Designing an antibody against ribosomal protein uL18

The target is uL18, a protein of the large ribosomal subunit. Its binding site consists mainly of beta strands and adjoining loops.

Target sequence: MITKLDKNASRKKRHARVRSKIAGTAQRPRLNVFRSNKYIYAQLIDDMNGVTLASASSMEKDFSVESTGNVEAATKVGETIAKRATENGLKSVVFDRGGYLYHGRVKALAEAARENGLQF

Starting antibody Fv: VH: QVQLVQSGAEVKKPGASVKVSCKAFGYTFTNDFIHWVRQAPGQGLEWVGWIYTKNGFPNYAQKFQGRVTMTRDTSISTAYMELSRLRSDDTAVYYCARSPDDNDAFDIWGQGTMVTVSS VL: DIQMTQSPSSVSASVGDRVTIACRASESISNKVNWYQQRPGKAPQLLIYAASNLHSGVPSRFSGSGSGTDFTLTINSLQPEDFATYYCQQYYYHPLTFGGGTKLEIK

Predicted starting complex, target first:
């Protein structure tokens, strides 16, 4: 997670409007996705309070996948974040695909999250 | 030549913060992980966390959650680790090390930065 | 967390000797182990990755083996520049953890 917002007034105003459109709250957090060739992470972020409410990753203990960066791993991360969301009383989220295209691993994560109870 | 060059030694008082820099040379600083590893005098190696250089996504060992912040500035190919609320047992050499996204080893290490925390 | 236990903690040996250093993981971690050499006053350097693969530029007298919980680093025909501390490191899951190190001293 990068730090606080831009300080340039004009750019900050435009960025605030974009973040507000996808910004997470305690009641409707932002589902943030990180992926690289090696790792898959999902987070539920309350942007208003600057806290992460839940997270899941392919590098957790007992995560039973052969590879930590493939579609199977992404599916399991999506399942896990949805279950943790439900355990914390969270259902409705704002999906932030993080500049990734909606296919492959990102799609697998998102669809698994929906199948396991998240609404977005 | 591929290398990581770190900022110089620091002496701090308990309760202060320290920010160590790690500048990359000889490769494109956008698709790898910069790890931070520390070594107290006469002791072994302890992983602090990593930052993904492309987007600045960090991952911290639980022991350091709440005290460590990792950032990077791709325009100058530099990663940073800031450790706050320093204690005497934070005295260590702090290394940055690269892990490419296509393998799992720390193949290039910085020279280390000695951080001494003393009253 | 995965604990990596190295043995011995130190070993004295002569130039030309064969030295074996052991590393045991607290749970099965497949081949997800790297080995590093740290000369006094220097940063660690990668020797072996994925338990048995020699990093580019590392002399062939170094070799690694093992899978599951038990791993070894072997140095055949010890050279003066090999007197250093050796660390194993697991990358099976986070947090990444290192063994306590094995200091190799000249006899």
């Amino acid at each position: 997670m990068i730090t606080k917002l831009d300080k340039n007034a004009s750019r900050k105003k435009r960025h605030a409007r974009v973040r507000s459109k996808i910004a997470g709250t305690a009641q409707r957090p932002r589902l943030n996705v990180f992926r690289s060739n090696k790792y898959i992470y999902a987070q539920l972020i309350d942007d208003m309070n600057g806290v992460t409410l839940a997270s899941a990753s392919s590098m957790e203990k007992d995560f039973s996948v052969e590879s930590t960066g493939n579609v199977e791993a992404a599916t399991k991360v999506g399942e896990t974040i949805a279950k943790r969301a439900t355990e914390n009383g969270l259902k409705s989220v704002v999906f932030d695909r993080g500049g990734y295209l909606y296919h492959g691993r990102v799609k697998a994560l998102a669809e698994a999250a929906r199948e396991n109870g998240l609404q977005f | 030549q591929v290398q990581l060059v770190q900022s110089g030694a620091e002496v701090k008082k308990p309760g202060a913060s320290v920010k160590v820099s790690c500048k990359a040379f000889g490769y494109t600083f956008t698709n790898d992980f910069i790890h931070w590893v520390r070594q107290a005098p006469g002791q072994g190696l302890e992983w602090v966390g990593w930052i993904y250089t492309k987007n600045g996504f960090p991952n911290y060992a639980q022991k350091f959650q709440g005290r460590v912040t990792m950032t990077r500035d791709t325009s100058i190919s530099t990663a940073y680790m800031e450790l706050s609320r320093l204690r005497s047992d934070d005295t260590a050499v702090y290394y940055c090390a690269r892990s490419p996204d296509d393998n799992d080893a720390f193949d290039i290490w910085g020279q280390g930065t000695m951080v001494t925390v003393s009253s | 967390d995965i604990q990596m236990t190295q043995s011995p903690s130190s070993v004295s040996a002569s130039v030309g000797d064969r030295v074996t250093i052991a590393c045991r993981a607290s749970e099965s971690i497949s081949n997800k182990v790297n080995w590093y050499q740290q000369r006094p006053g220097k940063a660690p350097q990668l020797l072996i990755y994925a338990a048995s693969n020699l990093h580019s530029g590392v002399p062939s007298r170094f070799s690694g083996s093992g899978s599951g919980t038990d791993f070894t680093l072997t140095i055949n025909s010890l050279q003066p520049e090999d007197f250093a501390t050796y660390y194993c490191q697991q990358y099976y899951y986070h947090p990444l953890t290192f063994g306590g190190g094995t200091k190799l001293e000249i006899k």

H: and L: mark the antibody's heavy and light chains, and target residues have no prefix. Numbering runs sequentially along each chain. All structures and binding effects here are computed, not measured in a laboratory. Each candidate is compared with the parent, the best design so far.

1. Problem: H:F33 packs against F34, S36, K38 and Y39, and H:Y52 against F34 and S36. What do H:F33S and H:Y52M do together? Solution: Predicted affinity decreases sharply, and no reliable binding pose emerges. Removing two aromatic rings probably strips packing from around F34.

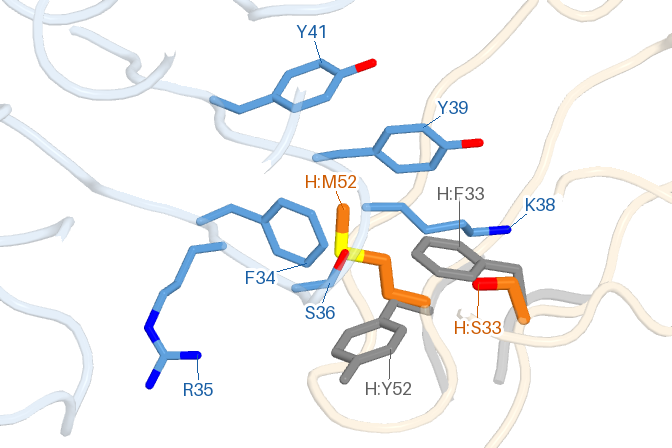
H:F33S and H:Y52M overlaid on the parent's pose near F34, S36 and Y39, with old side chains gray, new ones orange and target residues blue. Dashes in these pictures mark polar contacts in a single prediction; the text counts only contacts that most of the models share.

2. Problem: What if H:Y52L alone replaces the ring beside F34 and S36? Solution: Again predicted affinity decreases greatly, leaving the pose uncertain. Leucine is hydrophobic, but apparently cannot replace tyrosine's broad face in this parent.

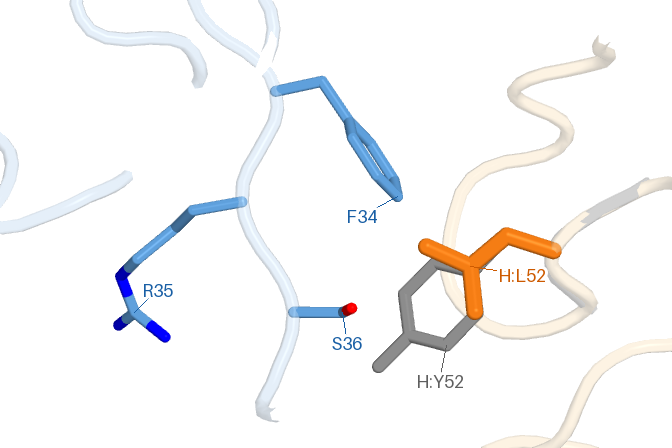
H:Y52L overlaid on the parent's pose beside F34, R35 and S36.

3. Problem: H:N59 packs against Y41 and hydrogen bonds to it. How does H:N59W fare with H:Y52Q, at the position touching F34 and S36? Solution: Predicted affinity increases, making this the parent. H:W59 spans Y41, Q43, S55, A56 and S57, while H:Q52 keeps only F34. The pose shifts: H:F57 gains N32 and V33, while H:F33 and H:W50 leave Y39. Wider coverage of the strands may explain the gain.

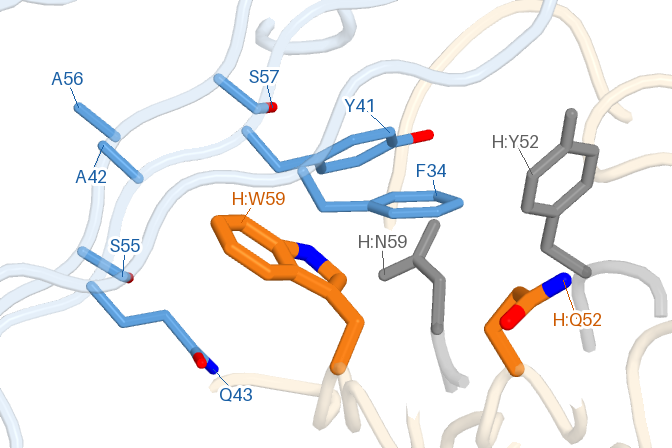
H:N59W and H:Y52Q with F34, Y41, Q43 and S55.

4. Problem: What happens when H:W59N removes the indole lying across Y41, Q43 and S55 through S57? Solution: A large decrease in predicted affinity follows, with no dependable pose. Only H:Y52Q now differs from the start, so the parent's advantage appears to require the tryptophan.

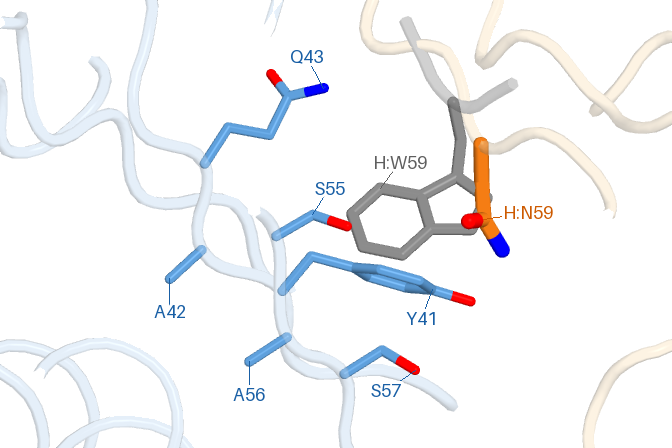
H:W59N beside Y41, Q43 and S55 through S57.

5. Problem: H:D104 has no consistent target contact, and L:Y92 only grazes Y39 and M59. What follows from H:D104F with L:Y92N? Solution: Predicted affinity increases greatly, and both mutations carry forward. H:F104 packs against M59, while L:N92 remains peripheral. Nearby, H:D102 gains packing with S36 and N37 and a hydrogen bond to the N37 backbone, losing one to Y41. Aromatic rings pair well with methionine, a plausible benefit, although neither mutation is tested alone.

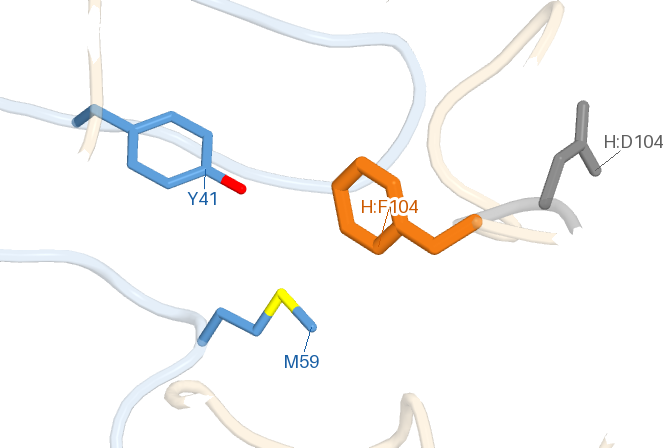
H:D104F with Y41 and M59.

6. Problem: H:D102 lies along S36 through Y39, hydrogen bonding to S36 and the backbone of N37 and K38. H:F104 touches M59. What comes of H:D102S with H:F104G? Solution: The pair decreases predicted affinity steeply and yields no trustworthy pose. Serine lacks aspartate's charge and reach, and glycine has no side chain to offer M59, so either loss could be responsible.

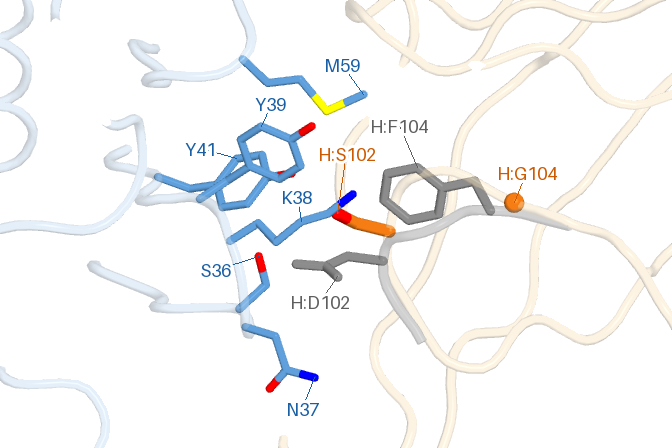
H:D102S and H:F104G overlaid on the parent's pose near S36 through Y39 and M59.

7. Problem: L:N92 brushes Y39 and M59. How does L:N92K, which adds a positive charge, compare? Solution: Predicted affinity is essentially unchanged, and the parent stays. Lysine makes the same faint contacts, suggesting that neither polar side chain contributes much here.

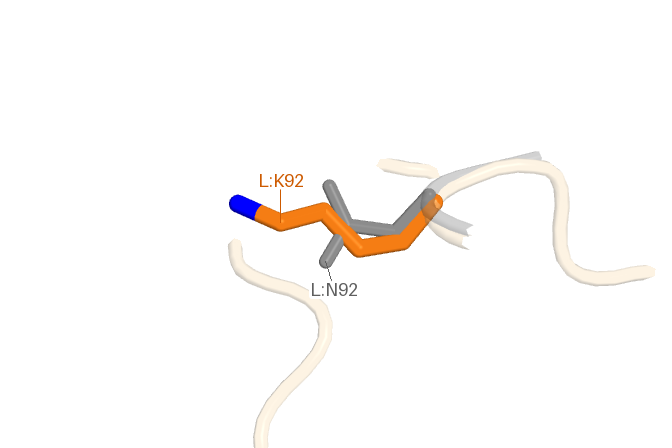
L:N92K, with no target residue near enough to be drawn.

8. Problem: H:D102 hydrogen bonds to the S36 loop, while L:E27 forms a salt bridge with K61 and sits near the like-charged D62. What do H:D102A and L:E27D bring? Solution: Predicted affinity decreases sharply, and the antibody cannot be placed reliably. Alanine's side chain cannot hydrogen bond, and the shorter L:D27 may struggle to reach K61. The two effects cannot be separated.

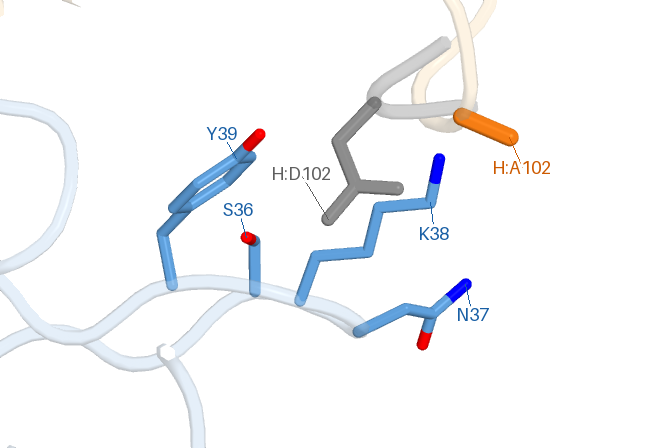
H:D102A beside S36, N37, K38 and Y39.

9. Problem: H:Q52 touches F34. L:H94 packs against Y41 and M59, hydrogen bonding to Y41 and, backbone to backbone, to M59. How do H:Q52I and L:H94F fare? Solution: The decrease in predicted affinity is large. Both positions keep their packing and the backbone bond survives, but phenylalanine cannot hydrogen bond to Y41. H:W50 and H:N55 also lose F34, and H:F57 loses V33, so disturbed packing nearby may contribute.

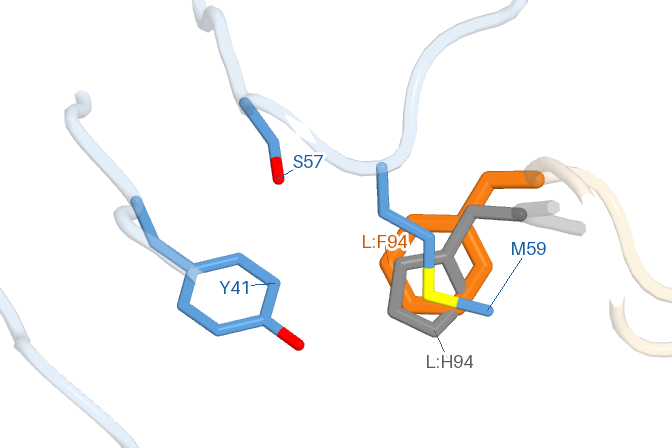
L:H94F with Y41, S57 and M59.

10. Problem: H:D102 bonds to S36 and the loop backbone, and H:N103 hydrogen bonds to K38. What if H:D102Q and H:N103E move the negative charge one position along? Solution: Predicted affinity decreases greatly. H:E103 forms a salt bridge with K38, and H:Q102 bonds to S36 and Y41, but the bonds to the N37 and K38 backbone disappear. The new charge pair apparently cannot replace a short carboxylate fitted against the loop.

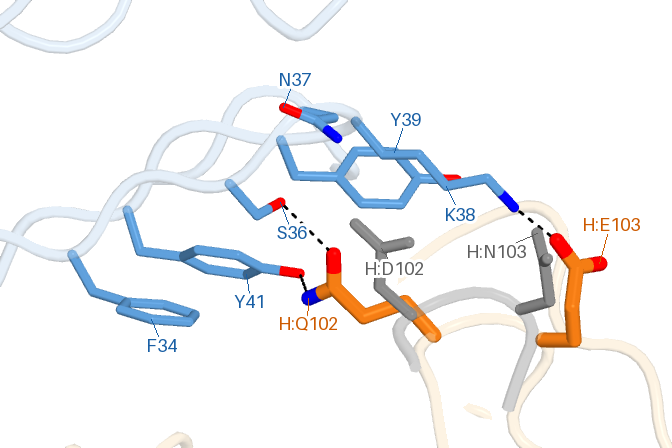
H:D102Q and H:N103E with S36, N37, K38 and Y41.

11. Problem: H:F57 rests against N32, V33, F34, Y41 and Q43. What does the added hydroxyl of H:F57Y do? Solution: It decreases predicted affinity. Tyrosine retains only N32 and F34, while H:F33 and H:N55 lose F34. The hydroxyl needs room and a polar partner, and probably displaces the ring.

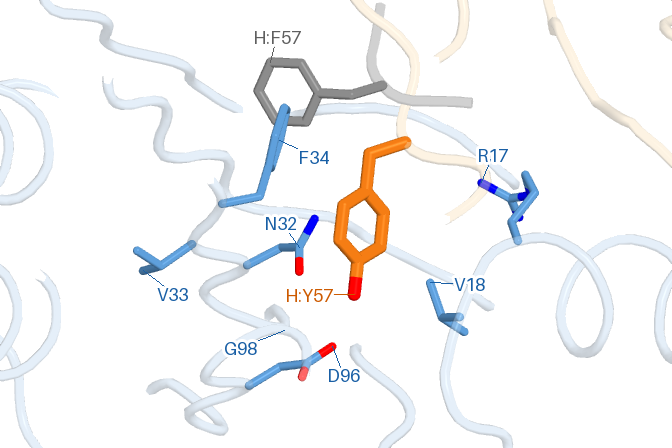
H:F57Y near N32, V33 and F34.

12. Problem: L:K32 sits near the like-charged K38, and L:Y93 packs against E60 and K61. What results from L:K32M with L:Y93N? Solution: Predicted affinity decreases steeply. L:M32 only skims Y39, L:N93 scarcely reaches M59 and E60, and H:D102 loses part of its hold on the loop. Any relief of repulsion seems outweighed by lost contacts.

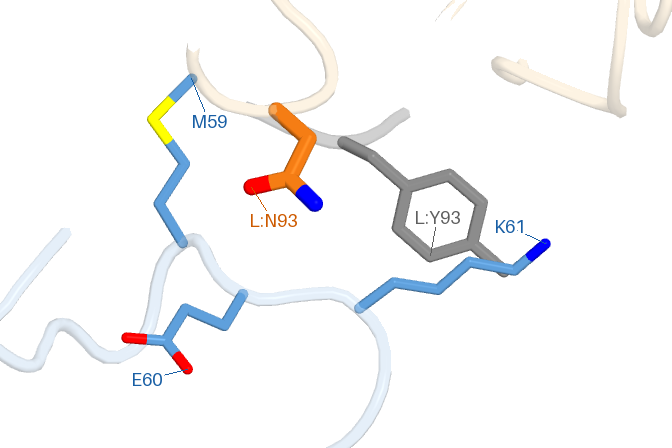
L:Y93N beside M59, E60 and K61.

13. Problem: H:F104 packs against M59, and L:Y91 lightly contacts K38, Y39 and M59. How do H:F104L and L:Y91H compare? Solution: Together they decrease predicted affinity. Leucine makes no stable contact, and histidine only grazes M59. H:D101 gains a hydrogen bond to N37, but H:D102 loses some packing and H:N103 its bond to K38. The larger rings may help position this heavy-chain loop.

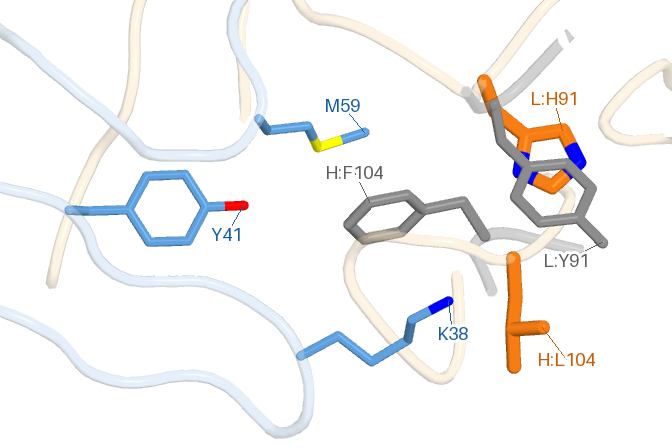
H:F104L and L:Y91H with K38, Y41 and M59.

14. Problem: H:W59 still covers Y41, Q43 and S55 through S57. What does H:W59N do in the current parent? Solution: Predicted affinity increases, and the mutation is kept. Asparagine touches only Y41, and H:F57 gains A42, while L:H94 loses Y41 and L:Y93 loses E60. These contacts do not readily explain the gain. Candidate 4 lacks H:D104F and L:Y92N, so that pair may stabilize the pose enough to make tryptophan unnecessary.

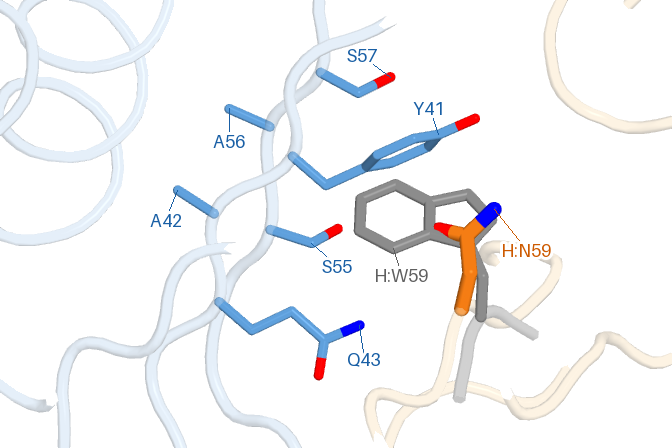
H:W59N beside Y41, A42, Q43 and S55 through S57.

Candidate 14 is the best overall, with a confidently modelled interface and far higher predicted affinity than the start. It carries H:Y52Q, H:D104F and L:Y92N.

Final design: VH: QVQLVQSGAEVKKPGASVKVSCKAFGYTFTNDFIHWVRQAPGQGLEWVGWIQTKNGFPNYAQKFQGRVTMTRDTSISTAYMELSRLRSDDTAVYYCARSPDDNFAFDIWGQGTMVTVSS VL: DIQMTQSPSSVSASVGDRVTIACRASESISNKVNWYQQRPGKAPQLLIYAASNLHSGVPSRFSGSGSGTDFTLTINSLQPEDFATYYCQQYNYHPLTFGGGTKLEIK

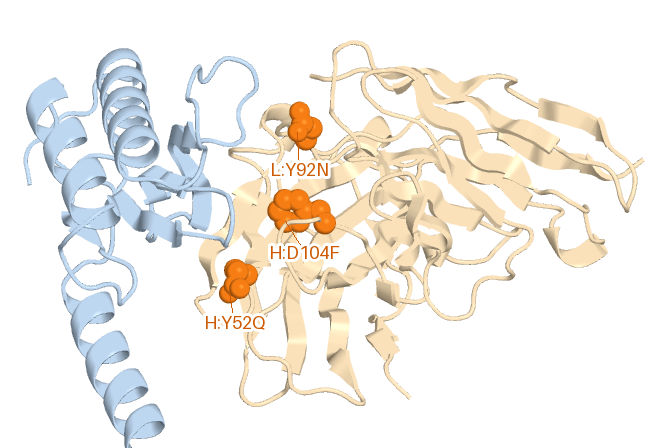
The final complex, with the target pale blue, the antibody pale orange and side chains that differ from the start as orange spheres.

The predictions favor aromatic packing on the target's strands: H:F33, H:W50 and H:F57 surround F34, and the latter two also meet Y41. At the S36 loop they favor a short acidic side chain, H:D102, that accepts backbone hydrogen bonds, with H:N103 bonding to K38. Around M59 and K61 they favor the rings of H:F104, L:H94 and L:Y93, plus the salt bridge from L:E27. Most of these preferences are inferred from paired mutations.

The changes to avoid, by these predictions, are adding a hydroxyl to H:F57, replacing H:D102 with a neutral residue, and shrinking the rings that meet M59 and K61. Light-chain position 92 accepts asparagine or lysine. Heavy-chain position 59 depends on its surroundings, and with H:F104 and L:N92 in place, the predictions favor small asparagine over tryptophan.